The target was a toxin from Actinomycetota, possibly a single domain of it: MAIEWATSADKHGIDRDDALHAIENAVYVEQEFDEPRVPGHSKPWLFIGPPRTLGGPLLEVMVEIVPPRGMVVFHVMQARQKHLDRMKDQP

The starting binder was a nanobody (VHH), numbered sequentially along its chain: EVQLVESGGGLVQPGRSLTLSCAASGFFLSDLLSGWYRQAPGKQRELVAAILSRYLFYADSVKGRFTISRDNAKNSIYLQMNSLRPEDTALYYCAASDPKSDEEYWGQGTQVTVSS

Predicted starting complex, target first:
């Protein structure tokens, strides 16, 4: 399977369809924005994007590449101000 | 009815290039996570490159040398492999999955052999 959903991705009760919508329609993407969460994993990507509901609050979604299995979504929640602030600082 | 068919593999010398193709039928690649995996003899299958929406992902071992692309009109994905090395020798598989479900599709594989 090319995408896996870590248990941590479900902690905040966000529907996976909304997380995927946020990735596909992201208004902000930052590659390798933080240190790897686990030794041997890649640096994660941050996506900030809308849910399927028009006008809904932006979501933050974090994804890493984990050989050999592929891509893992490990964090999904309503976007926090500290990550929204990154959108103002992007070059 | 649902198929992924790889092509473009072969025997090439180190430093040369190959383009792999994967044509899908029975479903649309544009709606799916799709990409390329490879498996060398005695090793586990590993992700080489993937496309989700407009986002491209690569294994560290191929970054800067391989390029994945998608042609929605032909319902196909491609892998441009440049600066090939002997360690790229493997059976290359096209794969696709619906990121919302457990459904995944695999091709039969196309062999790439890099040797002098």
């Amino acid at each position: 399977m090319a995408i896996e959903w870590a248990t941590s991705a479900d902690k905040h009760g966000i529907d996976r369809d909304d997380a995927l919508h946020a990735i596909e329609n992201a208004v902000y993407v930052e590659q390798e924005f933080d240190e790897p969460r686990v030794p041997g994993h890649s640096k994660p990507w941050l996506f900030i994007g809308p849910p399927r509901t028009l006008g809904g609050p932006l979501l933050e979604v974090m994804v890493e590449i984990v050989p050999p299995r592929g891509m893992v979504v490990f964090h999904v929640m309503q976007a926090r101000q500290k990550h929204l602030d990154r959108m103002k600082d992007q070059p | 009815e649902v198929q992924l068919v790889e092509s473009g593999g072969g025997l090439v010398q180190p430093g040369r290039s190959l383009t792999l193709s994967c044509a899908a039928s029975g479903f649309f690649l544009s709606d799916l996570l799709s990409g390329w995996y490879r498996q060398a003899p005695g090793k586990q299958r590993e992700l080489v490159a993937a496309i989700l929406s407009r986002y491209l992902f690569y294994a560290d071992s191929v970054k800067g040398r391989f390029t994945i692309s998608r042609d929605n009109a032909k319902n196909s994905i491609y892998l441009q492999m440049n600066s090939l090395r002997p360690e790229d020798t493997a059976l290359y598989y096209c794969a696709a999955s619906d990121p919302k479900s457990d459904e995944e599709y695999w091709g039969q594989g196309t062999q790439v052999t890099v040797s002098s």

Every structure and every effect on binding described here came from computational prediction, and none was measured.

The first mutant carried Y55E and F57L in CDR2. Binder Y55 had hydrogen-bonded to the backbone of target I23 and rested against I23, V29 and F47, while binder F57 lay on target W45, I65 and M71. After these swaps, the binder showed a predicted loss in affinity relative to the running best, then the starting design. It could not be placed reliably on the target. A carboxylate and a smaller aliphatic group were probably poor substitutes for two rings on such a hydrophobic surface.

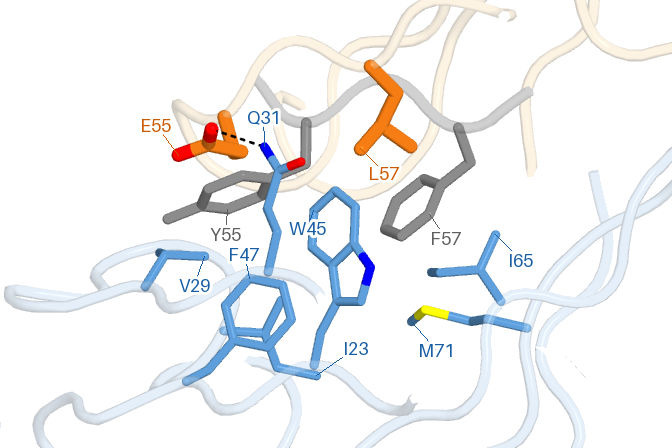
Y55E and F57L, with old side chains gray, new ones orange, and target I23, V29, Q31, W45, F47, I65 and M71 blue. Here and below, any dashes link polar atoms that lie close in one sampled model; the description keeps to bonds found in a majority of the models.

Y55R and F57R replaced the same two rings, over the same target patch, with arginines. For this mutant, predicted binding deteriorated, and no dependable complex emerged. Arginine has a long aliphatic stem, but burying its charged tip among nonpolar residues was likely costly.

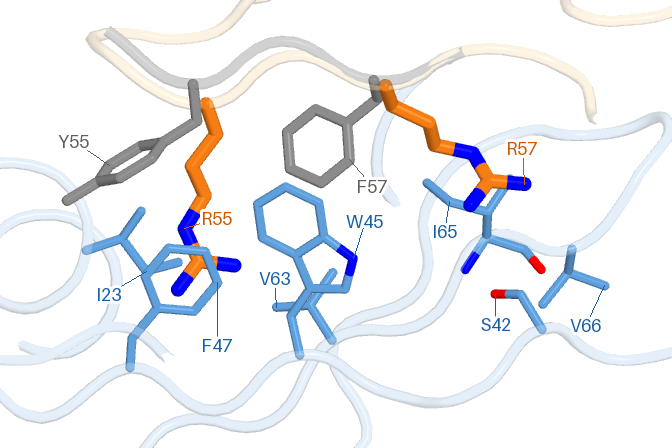
F57R and Y55R laid onto the earlier design's pose, with target I23, S42, W45, F47, V63, I65 and V66.

In CDR3, K100I was paired with S101V. Binder K100 had leaned on target D17 and L20, and S101 had no consistent partner. The pair was predicted to make the nanobody bind worse, and its position on the target became uncertain. Lysine may have suited a spot with both an acid and a leucine, although the two swaps were not tested separately.

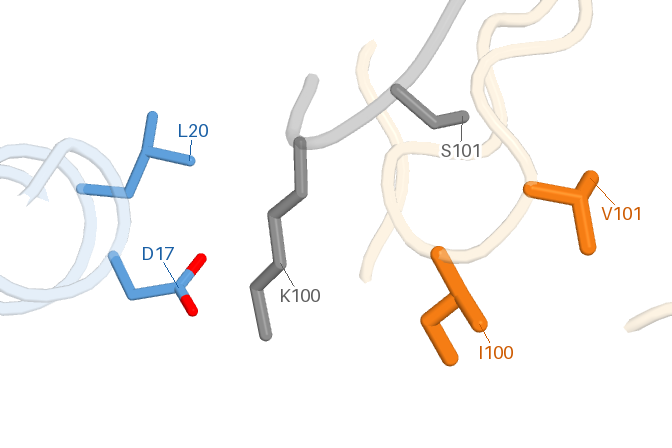
K100I and S101V laid onto the earlier design's pose, with target D17 and L20.

Another CDR3 mutant combined S97F with K100M. Binder S97 had only grazed target A2, while K100 lay against target D17 and L20. These swaps lowered the computed affinity and left no trustworthy pose. Methionine kept much of lysine's length without its charge, which may have mattered near D17, but the new phenylalanine could also have contributed.

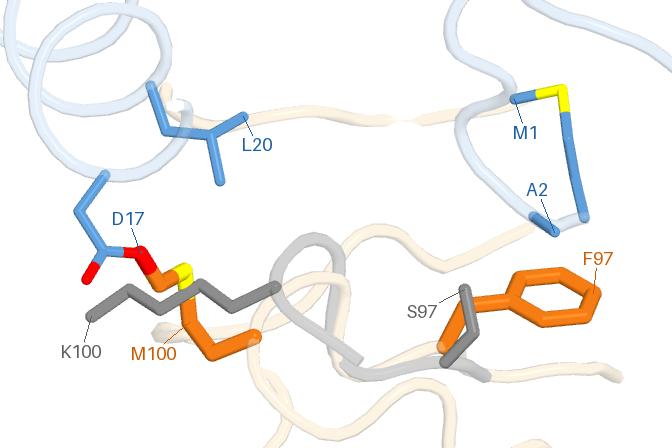
K100M and S97F with target M1, A2, D17 and L20.

Y55L changed only the binder tyrosine that met target I23, V29 and F47 and bonded to the I23 backbone. With this swap, the binder showed a modelled loss in affinity, and its placement was unresolved. Hydrophobicity alone was apparently not enough here, since leucine lacks the tyrosine's reach, flat ring and hydroxyl.

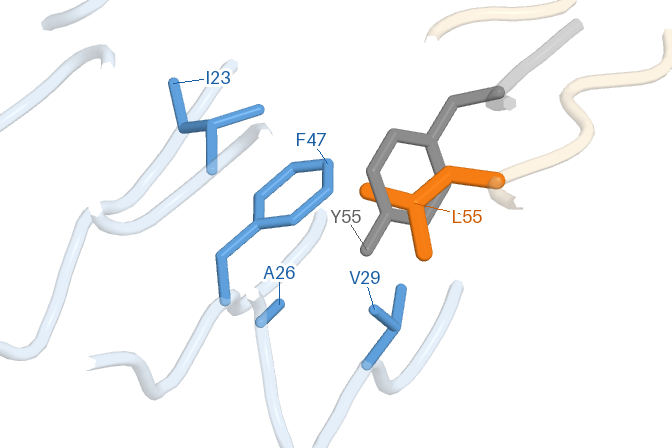
Y55L with target I23, A26, V29 and F47.

Y55R and K100Y altered both loops, replacing the tyrosine on target I23, V29 and F47 and the lysine on target D17 and L20. Binding was expected to deteriorate for this mutant. No clear binding mode was found, and the missing ring at binder position 55 was a plausible cause, leaving the effect of K100Y unknown.

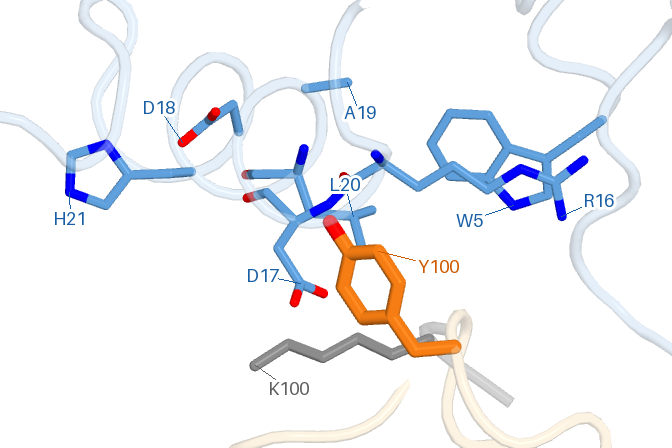
K100Y laid onto the earlier design's pose, with target W5 and R16 through H21.

L33M came with Y55M. Binder L33, in CDR1, had touched target strand residues A2 and I3, and Y55 had occupied its site beside target I23. The swaps made the nanobody a worse predicted binder, with no settled orientation. Both kept nonpolar character, but flexible methionines may have fitted less precisely than the residues they replaced.

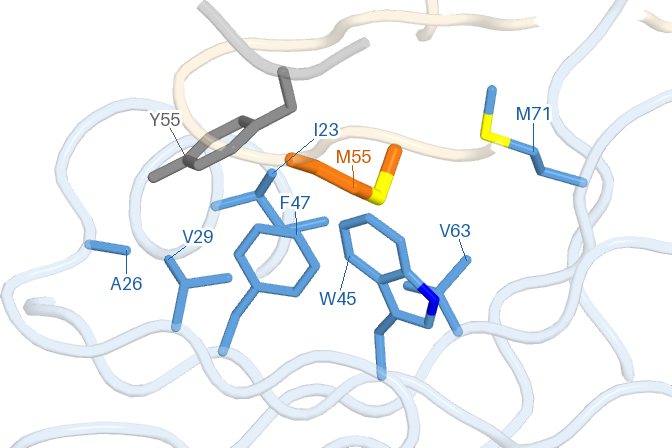
Y55M with target I23, A26, V29, W45, F47, V63 and M71.

L33W and Y55M put a large ring where binder L33 had met target A2 and I3, again with methionine replacing the tyrosine by target I23. This lowered the predicted affinity, and the complex was too uncertain to read contacts from. Extra bulk in CDR1 seemingly could not make up for losing Y55.

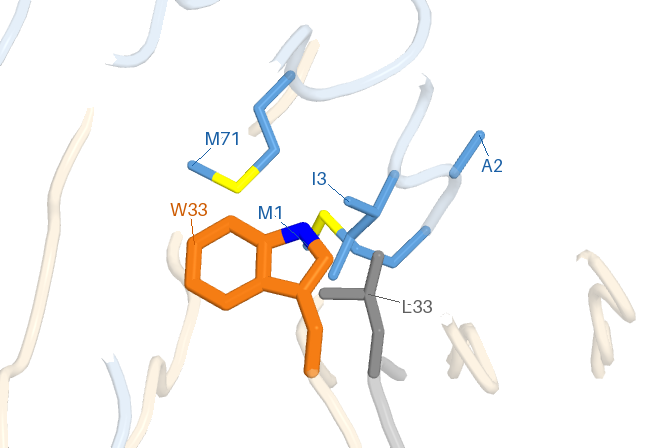
L33W with target M1, A2, I3 and M71.

S53R lengthened a CDR2 serine that had only brushed target E24, a helix residue. After the swap, the binder showed a computed loss in affinity relative to the running best, still the starting design. Arginine could in principle have paired with E24, but no reliable pose supported that. The site may have been too tight for so long a side chain.

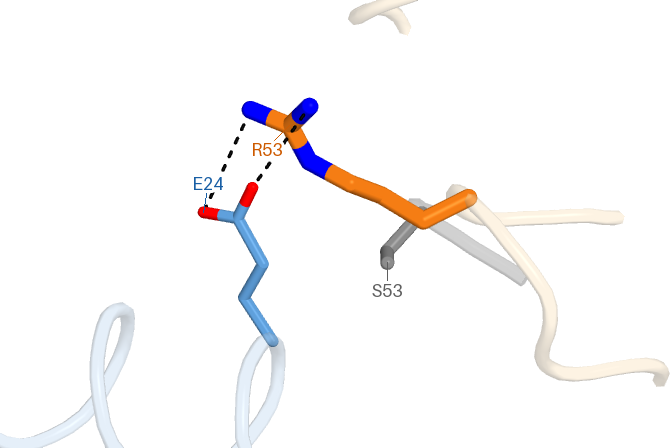
S53R with target E24.

L52I and L56P changed two CDR2 residues with marginal contacts: L52 with target I3 and I23, and L56 with target W45. For this mutant, predicted binding improved, and it became the running best. Binder I52 now sat against target W45, F47 and M71, while P56 lightly touched target Q31 and W45. Binder S53 gained packing and a backbone hydrogen bond with target I23, as Y55 lost its own bond to that backbone. Binder L33 also lost target A2, and binder L47 lost target G70. The loop seemed to have reseated, perhaps with proline restricting its shape and isoleucine filling the hydrophobic patch, though neither swap was made alone.

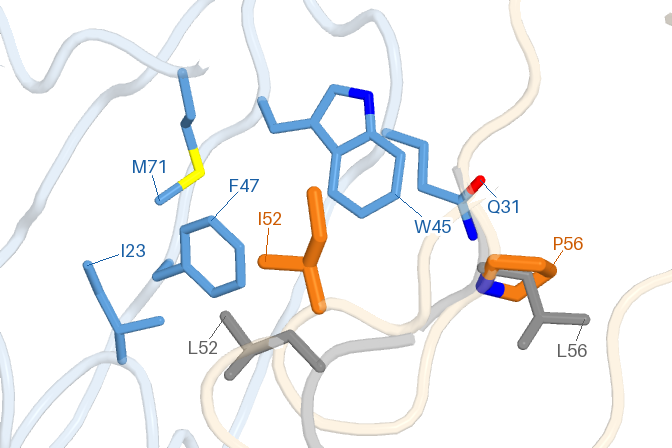
L52I and L56P, with the old binder laid onto the new pose, beside target I23, Q31, W45, F47 and M71.

P56S replaced the new proline, which had skimmed target Q31 and W45. The nanobody was predicted to bind about the same, so the running best kept P56. Serine made the same faint contacts. Elsewhere, binder S97 gained contact with target I3, and binder K63 lost its salt bridge to target E32. The proline ring therefore appeared dispensable.

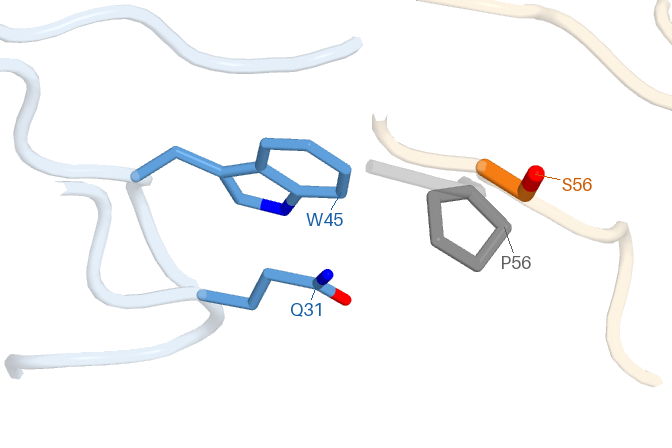
P56S with target Q31 and W45.

A95W enlarged a residue at the base of CDR3 that had scarcely reached target M1. The swap lowered the modelled affinity. Binder W95 met target A2 and binder S53 met target E24, but binder Y37 came off target M1 and binder Y55 came off target W45. The bulky indole may have nudged the nanobody away from more useful packing.

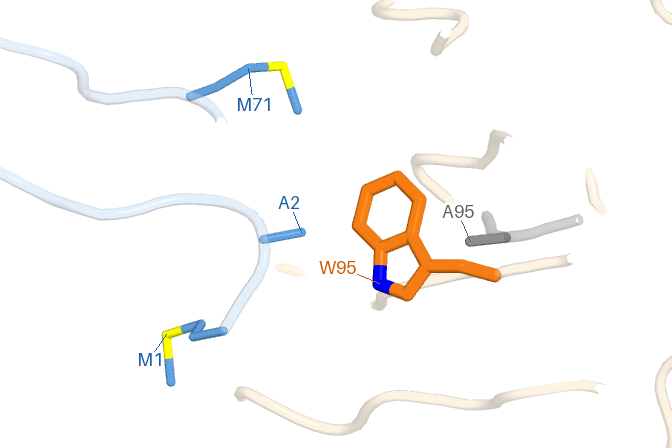
A95W with target M1, A2 and M71.

F57W widened the CDR2 ring that lay on target W45 and I65. After this swap, the binder showed a predicted gain in affinity, and W57 was carried forward. Its partners were unchanged, so the likely explanation was that the broader indole covered the same hydrophobic surface more fully.

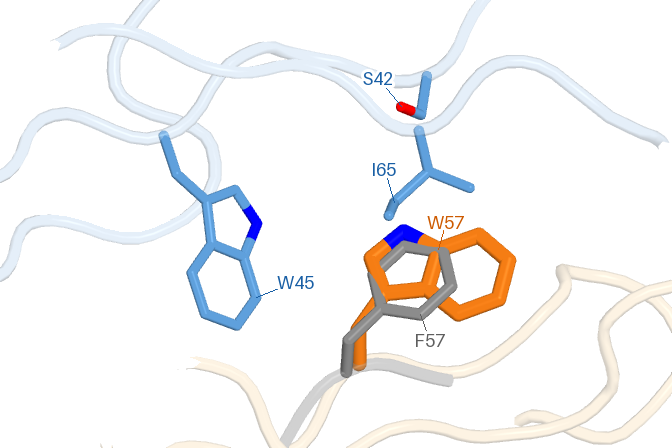
F57W with target S42, W45 and I65.

L29H and S97Y were made together. Binder L29, in CDR1, had no lasting target contact, whereas S97 by then touched target I3 and hydrogen-bonded to the backbone of target M1. Computed binding improved for this mutant, and both swaps joined the running best. H29 still had no steady partner, Y97 lay on I3 without the serine's hydrogen bond, and binder W57 reached target P67. A ring against the target's N-terminal strand plausibly outweighed the lost bond, but an indirect effect of H29 could not be excluded.

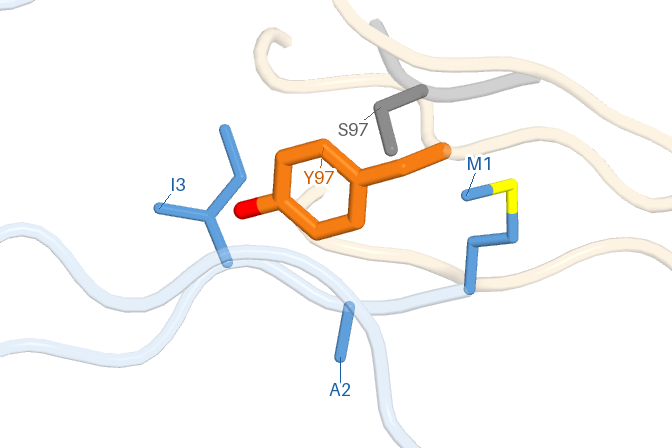
S97Y with target M1, A2 and I3.

P56T and Y97F changed the proline near target Q31 and W45 and removed the hydroxyl from the tyrosine on target I3. Together they were predicted to make the nanobody bind worse, and neither was kept. Both new residues retained the old contacts, and binder S53 even gained a hydrogen bond to the backbone of target E24. The contacts did not explain the loss, which could have come from either swap.

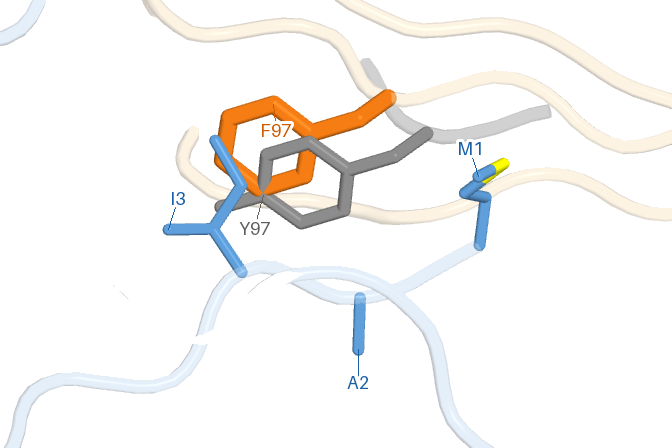
Y97F with target M1, A2 and I3.

S53V replaced the CDR2 serine, which at this stage rested on target I23. The swap raised the predicted affinity and was kept. V53 stayed on I23, while binder R54 lost a hydrogen bond to the backbone of target A26. A compact nonpolar side chain probably matched the isoleucine better than serine did, in keeping with the earlier setback for long, charged arginine.

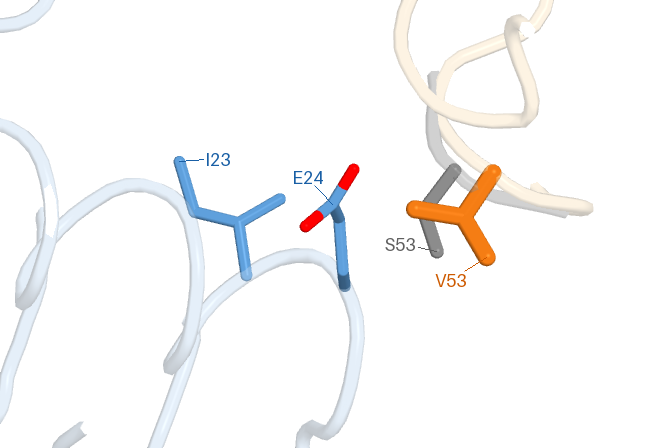
S53V with target I23 and E24.

The best design overall carried L29H, L52I, S53V, L56P, F57W and S97Y, and was predicted to bind far better than the start, with a confidently modelled interface: EVQLVESGGGLVQPGRSLTLSCAASGFFHSDLLSGWYRQAPGKQRELVAAIIVRYPWYADSVKGRFTISRDNAKNSIYLQMNSLRPEDTALYYCAAYDPKSDEEYWGQGTQVTVSS

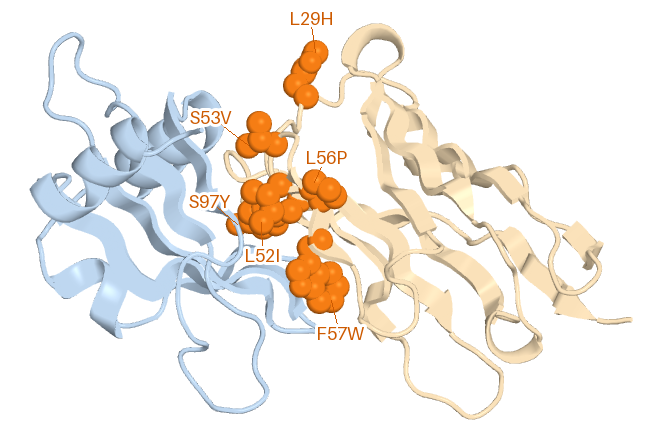
The whole final complex, with the target pale blue, the binder pale orange and the side chains that differ from the start as orange spheres.

Against this target, the predictions favored a hydrophobic, aromatic CDR2. Binder I52 covered target W45, F47, I65 and M71, and a small branched V53 met target I23. Binder Y55 lay on target V29 and W45, while the large ring of W57 spanned target W45, I65 and P67 and, in the final complex, hydrogen-bonded to target S42. Position 56, whose backbone bonded to target Q31 in that complex, accepted proline or serine.

They also favored nonpolar packing around the target's N-terminus, with binder Y97 on target A2 and I3, binder L32 on target I3, I23 and E24, and binder L33, Y37 and L47 around target M1. Polar contacts completed the site: binder Y37 bonded to the backbone of target P68, and binder E104 bonded to the M1 backbone and formed a salt bridge with target R69. The predictions disfavored arginine at binder position 53, tryptophan at 95 and every mutant that gave up Y55. Mutants that replaced K100, removed the ring at 57 or combined T56 with F97 also fared worse, though those swaps were never tested singly.